Side-chain swaps in a minibinder against alkylmercury lyase

The target was alkylmercury lyase from Actinomycetota, possibly a single domain of it.

Target sequence: MDVRLLYFDGCTNWVMAEERLRSALAEVGHGDEPILRVRVETIEDAERLDFIGSPTILIDGTDPFASGTEQPALACRVFTTPDGRDGSPTVAQLVGVLS

Starting minibinder: GYYPRFEVERDDKGRAYLVVKVYDKNGNLKGTAIIPLDKKDVDNIPIEYKIEEDPPRVLPLRVNGKSYEILI

Predicted complex (target, then binder):
Amino acid sequence: MDVRLLYFDGCTNWVMAEERLRSALAEVGHGDEPILRVRVETIEDAERLDFIGSPTILIDGTDPFASGTEQPALACRVFTTPDGRDGSPTVAQLVGVLS
Amino acid sequence: GYYPRFEVERDDKGRAYLVVKVYDKNGNLKGTAIIPLDKKDVDNIPIEYKIEEDPPRVLPLRVNGKSYEILI
Repeated sequence: MDVRLLYFDGCTNWVMAEERLRSALAEVGHGDEPILRVRVETIEDAERLDFIGSPTILIDGTDPFASGTEQPALACRVFTTPDGRDGSPTVAQLVGVLS
Repeated sequence: GYYPRFEVERDDKGRAYLVVKVYDKNGNLKGTAIIPLDKKDVDNIPIEYKIEEDPPRVLPLRVNGKSYEILI
């Protein structure tokens, strides 16, 4: 399994997202799986990496939260959760995509 | 309430991008976004946005026909 967290320094929501992702990995029995951080510095890199905002979470190279219509940007990403709009998926959503 | 400012910036290669800065009523910067633009010369980009809450959580934004949602 390859787990990556792409982030933009101008948005700190990735810290909360990483904590939730570590919790979700532990819950599904992959608690020792490393999370590879990838810093996205330029809009050119965002376009090349299909980075649609901070954080972008890739599981085996695929963003499980992308609808396919999002546009590249260096910004705080909006996630739709059962509890409303947030800067990170919930632990439960992450468990769901890791299962 | 809160208000966005929009500035077009260019890199050394002439590529244009939109810098979005969202300020609160006291003038404090609360959010930043950088969005690529498809055109090199972009003096009159159609920009639509909506702020319905105070404080807003999300800035819905349309730039040159493309939709963005920016968390504040």

All structures and outcomes described here were computed, and none was measured in the laboratory.

The first mutant carried I34L, in the binder's third strand, where isoleucine lay against target L74 and shared a backbone hydrogen bond with it. The swap was predicted to stabilize the complex greatly, and this mutant became the working design. Leucine kept both interactions and also reached target I43, while binder A33 and I70 settled against target A75 and binder P36 met target P72. Moving the side chain's branch away from the backbone probably improved the fit on this hydrophobic patch and helped seat the neighbours.

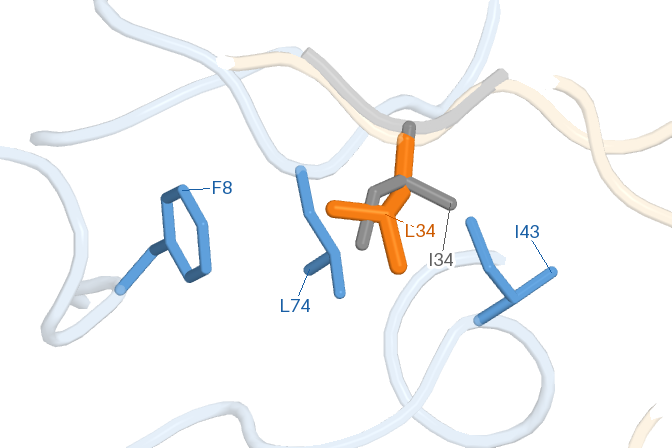
Binder swap I34L, with the old side chain in gray, the new one in orange, and target F8, I43 and L74 in blue. In every panel, a dashed line is a polar contact in that particular model; the description keeps to bonds found in a majority of the models.

The next mutant combined K13P, L34N and I35Y. The binder's loop residue K13 had formed a salt bridge with target E44, L34 had rested on I43 and L74, and I35 had grazed I43 and A73. By the model, it was far less likely to bind, and it was dropped. No reliable bound arrangement emerged. Losing a charge pair and putting a polar amide on a hydrophobic patch were both plausible causes, but the swaps could not be separated.

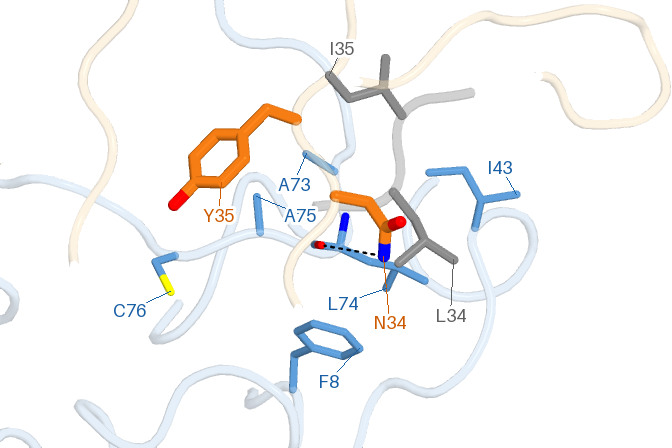
Binder swaps L34N and I35Y beside target F8, I43, A73, L74, A75 and C76.

L34S put a small hydroxyl side chain in place of the leucine that bridged target I43 and L74. This mutant came out far behind in the prediction, so leucine stayed. The model could not place the binder with confidence, presumably because serine was too short and polar to cover those residues.

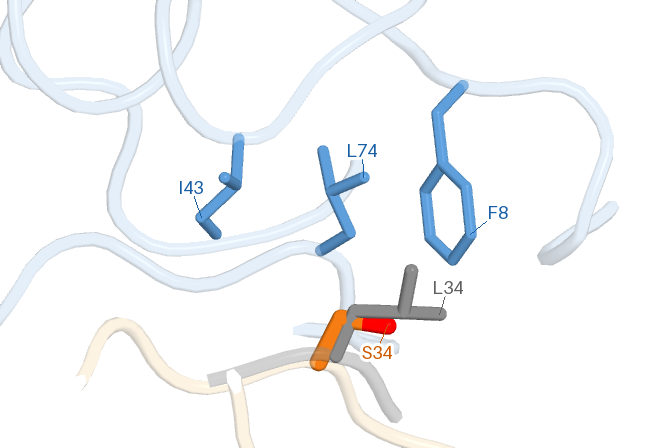
Binder swap L34S with target F8, I43 and L74.

L34E brought a negative charge to the same position against target I43 and L74. It was predicted to bind more weakly and was not kept. Glutamate still touched both residues and preserved the backbone hydrogen bond. Its methylene groups may have supplied some packing, with the carboxylate paying a price for sitting near nonpolar surface.

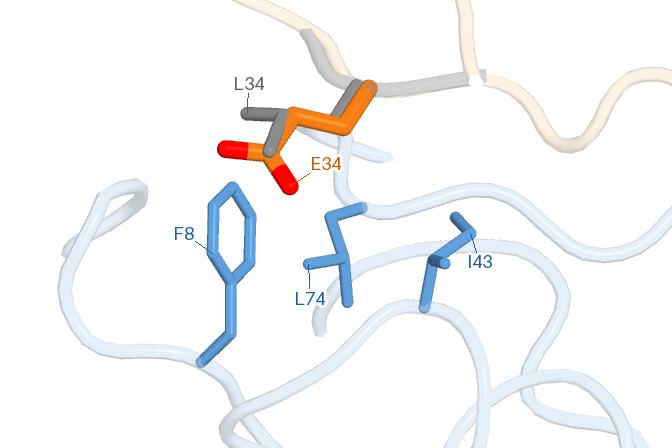
Binder swap L34E next to target F8, I43 and L74.

Another mutant joined L34I, which restored the original residue over target I43 and L74, with Y68E and I70M in the sixth strand. There, binder Y68 had leaned on target Q71 and A73, and I70 on A75. The combination was predicted to destabilize the complex severely and was discarded. It gave no dependable binding geometry. The starting design had docked with isoleucine at 34, so the sixth-strand swaps probably added to the damage.

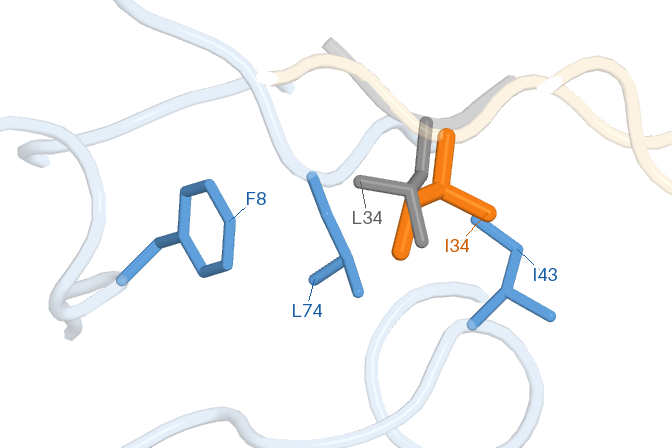
Binder swap L34I against target F8, I43 and L74.

The same positions were then changed to give L34H, Y68H and I70E, replacing the side chains that covered target I43, L74, Q71, A73 and A75. This mutant also fell far behind in the prediction, leaving the working design unchanged. Its position on the target was uncertain. Each swap increased polarity at a packing contact, which may have been costly, though none could be singled out.

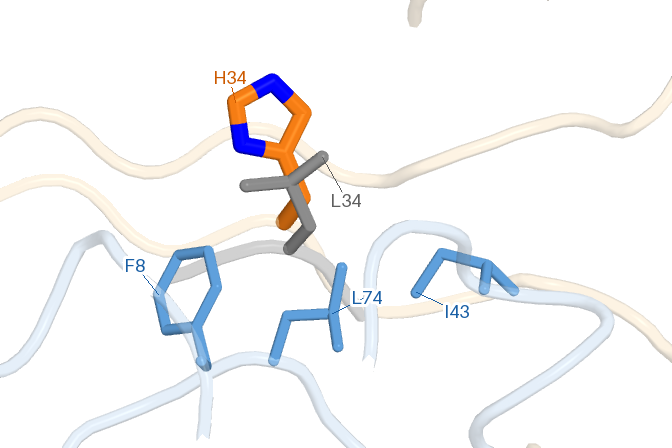
Binder swap L34H, laid onto the earlier design's pose, with target F8, I43 and L74.

L34M offered target I43 and L74 a longer, unbranched hydrophobic side chain in place of leucine. The model rated it much less likely to bind, and it was set aside. No convincing complex formed, so hydrophobicity alone was evidently insufficient. Methionine's flexibility may have counted against it, but the contacts did not explain why it fared worse than glutamate.

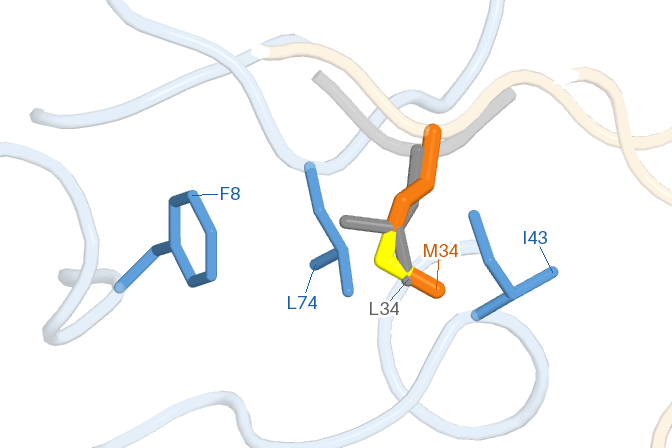
Binder swap L34M near target F8, I43 and L74.

R15Y, Y17W and L71Y were made together. In the binder's second strand, R15 had packed against target E44 and formed a salt bridge with it, and Y17 had touched I43. In the sixth, L71 had lain on target C76 and V78, with a backbone hydrogen bond to C76. Predicted binding was much weaker, and the swaps were abandoned. The model found no trustworthy placement, so the lost charge pair and crowding by the larger rings both remained possible explanations.

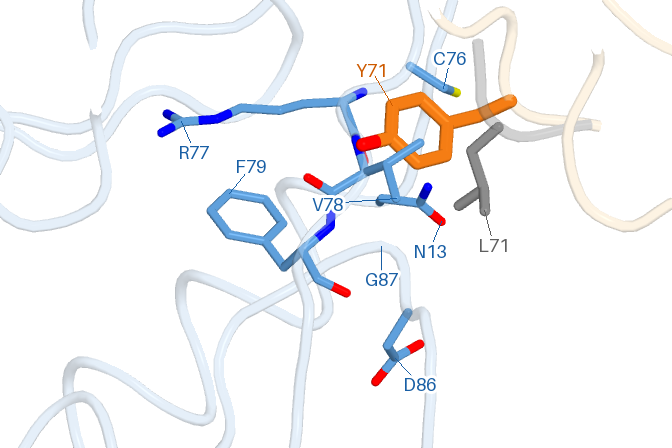
Binder swap L71Y, laid onto the earlier design's pose, among target N13, C76, R77, V78, F79, D86 and G87.

The following mutant carried K13R, V58A and S67N. Binder K13 had paired with target E44, V58 in the fifth strand had packed against V78 and R85, and S67 had only brushed Q71. It came out far behind in the prediction and was not retained. Arginine kept the salt bridge and asparagine the glancing contact, whereas alanine held on to V78 but no longer reached R85. That made the smaller side chain at 58 the leading suspect, although it was never tested alone.

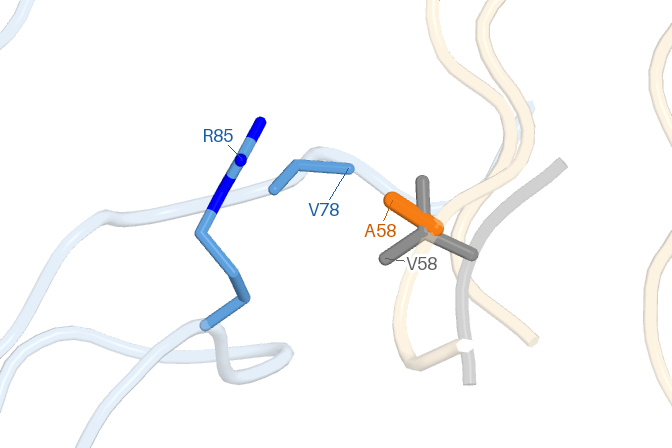
Binder swap V58A with target V78 and R85.

L34K exchanged the leucine on target I43 and L74 for a long, positively charged side chain. A large destabilization of the complex was predicted, and leucine again remained. The binder had no well-defined docking position, probably because lysine combined flexibility with a charge that was costly to bury.

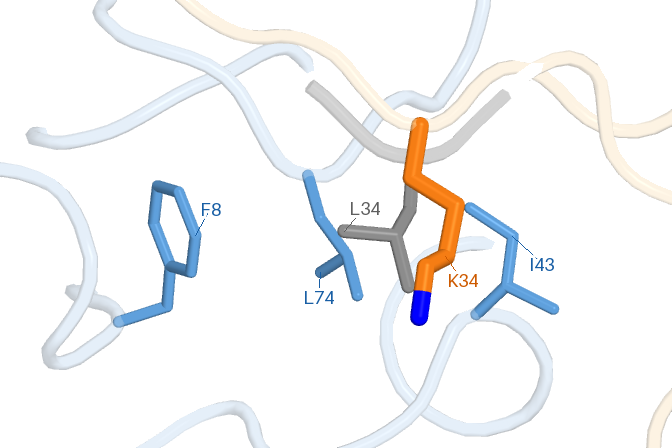
Binder swap L34K facing target F8, I43 and L74.

P36E altered a third-strand proline that had nestled against target I43, E47 and P72. The mutant was far less likely to bind, by the model, and was rejected. No credible bound structure was obtained. Glutamate would have removed a compact, rigid packing surface and brought a negative charge near target E47, and either could have hurt.

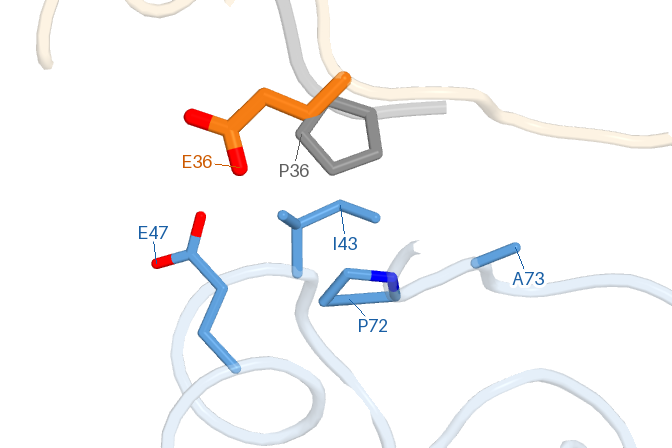
Binder swap P36E amid target I43, E47, P72 and A73.

G31Q added a side chain earlier in the third strand, where glycine had made no lasting contact with the target. This mutant came out ahead in the prediction and became the working design. Glutamine packed against target C76, although binder I70 lost its contact with A75. The new packing probably helped, and replacing a flexible glycine may also have steadied the strand.

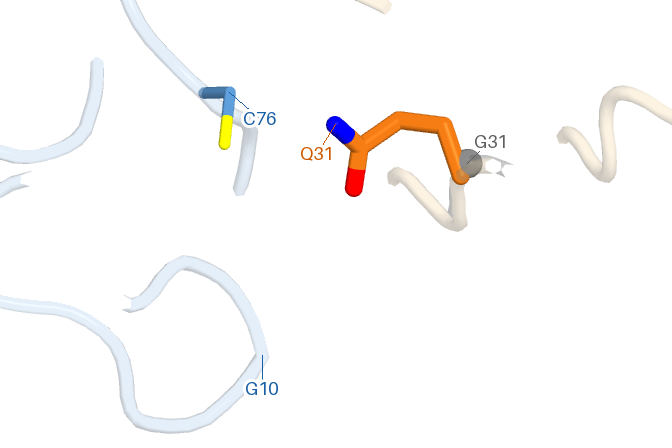
Binder swap G31Q beside target G10 and C76.

R57L replaced a binder loop arginine that had formed a salt bridge with target D86. It was predicted to bind more weakly, so arginine was retained. Leucine made no persistent contact, and binder L71 lost a contact with D86. Binder E52 and P56 engaged target R85 and I70 returned to A75, but these gains apparently did not make up for placing a nonpolar residue by a charged loop.

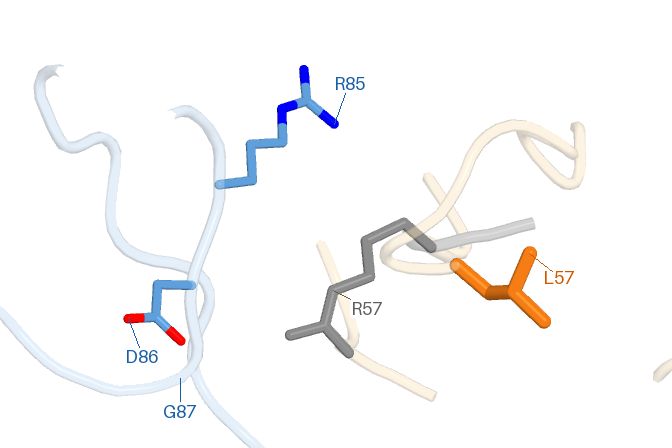
Binder swap R57L with target R85, D86 and G87.

R57Y put an aromatic ring in place of that same partner of target D86. The swap was predicted to destabilize the complex considerably and was not carried forward. Tyrosine found no stable partner, and distant contacts shifted. Binder L34 left target I43, P36 left E47 and P72, and D11 came near the like-charged E44. A new salt bridge from binder R15 to E44 and a backbone hydrogen bond from binder T32 to target G10 did not compensate. The binder seemed to have moved off its hydrophobic seat.

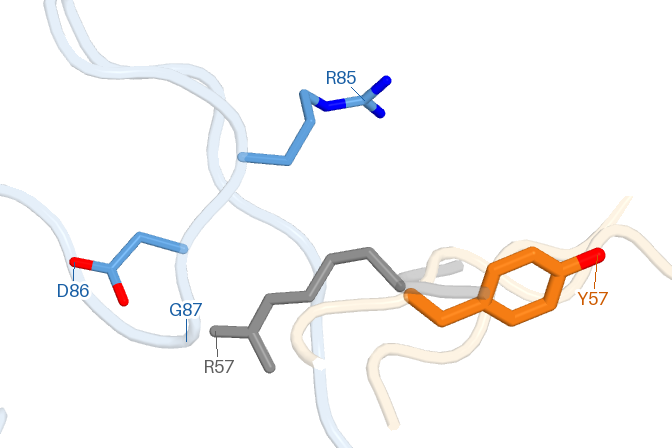
Binder swap R57Y near target R85, D86 and G87.

K21R in the second strand, D54G in a loop and P60H in the fifth strand came next, all at binder positions without sustained target contact. The model judged this mutant more likely to bind, and it became the working design. Of the new residues, only H60 reached the target, just skimming R85. Binder E52 gained a salt bridge with R85, P56 packed against it, and I70 regained A75, while R57 and L71 both let go of D86. The salt bridge to D86 was therefore dispensable in this setting. A reshaped loop may have helped, but R57L had gained the same contacts and fallen behind, so they did not fully explain the result.

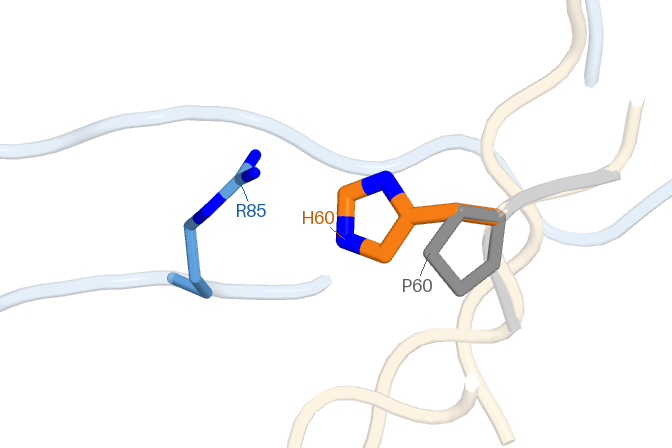
Binder swap P60H next to target R85.

A further mutant combined L34F, I35L and P46E. Binder L34 had covered target I43 and L74, I35 had lightly touched I43 and A73, and the loop residue P46 had made no regular contact. It was predicted to bind more tightly and took over as the working design. Phenylalanine kept leucine's interactions and extended to target F8, while L35 packed against A73. Binder E46 stayed clear of the target, and P36 lost its contact with E47. A rigid ring covering more of the hydrophobic patch was an attractive explanation, though no swap could be credited individually.

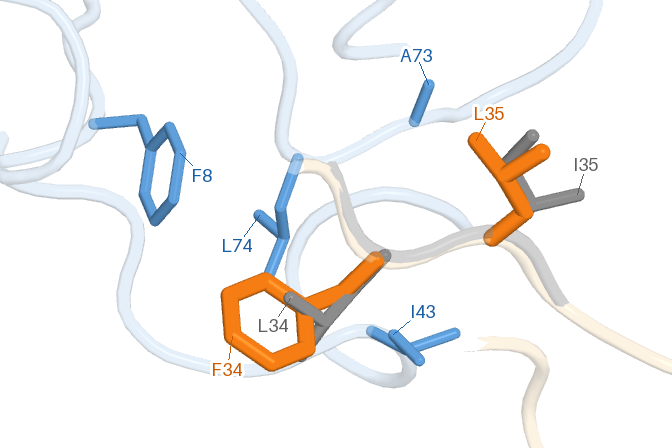
Binder swaps L34F and I35L against target F8, I43, A73 and L74.

F34Y added a hydroxyl to the ring lying on target F8, I43 and L74. The prediction was essentially unchanged, and phenylalanine was kept. Tyrosine made the same contacts, including the backbone hydrogen bond, which suggested that the ring did the packing and the hydroxyl was simply tolerated.

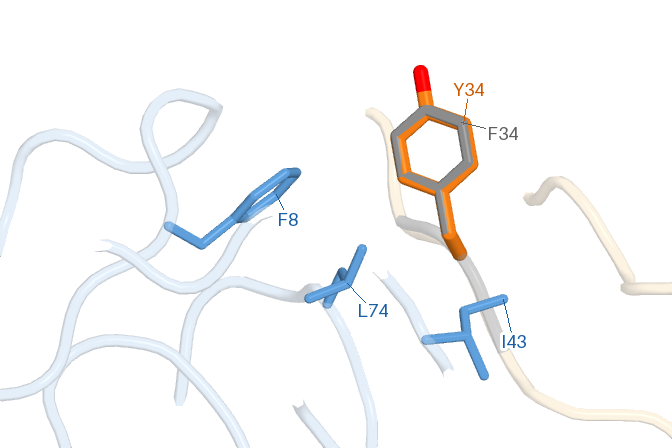
Binder swap F34Y with target F8, I43 and L74.

The best design overall thus differed from the start by K21R, G31Q, I34F, I35L, P46E, D54G and P60H. It came out far ahead of the starting design in the prediction, with a confidently modelled interface.

Final minibinder: GYYPRFEVERDDKGRAYLVVRVYDKNGNLKQTAFLPLDKKDVDNIEIEYKIEEGPPRVLHLRVNGKSYEILI

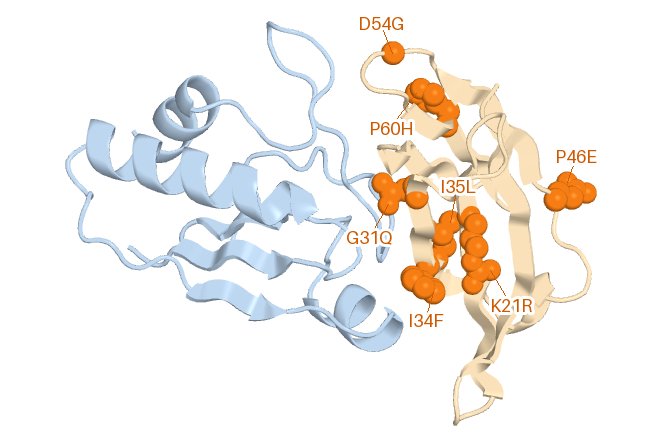
The whole final complex, with the target in pale blue, the binder in pale orange, and side chains that differ from the start as orange spheres.

For this target, the predictions favored a binder whose strands made backbone hydrogen bonds from position 34 to target L74 and from 71 to target C76, surrounded by close packing. Position 34 did well with leucine, and in the best background with phenylalanine or tyrosine spanning target F8, I43 and L74. Isoleucine, methionine, serine and charged residues all trailed leucine. Nearby, the favored design had glutamine at 31 against target C76, leucine at 35 on A73, and proline at 36 on I43 and P72. Binder Y17, V58, Y68, I70 and L71 completed the packing, although these were only changed in combinations.

Around that core, the model favored complementary charges, with binder R15 facing target E44 and E47, and binder E52 and E69 facing target R85. Binder D11 remained near the like-charged E44, and no swap tested it. The predictions argued against glutamate at 36, leucine or tyrosine for the arginine at 57, and combinations that made the sixth strand's packing residues more polar.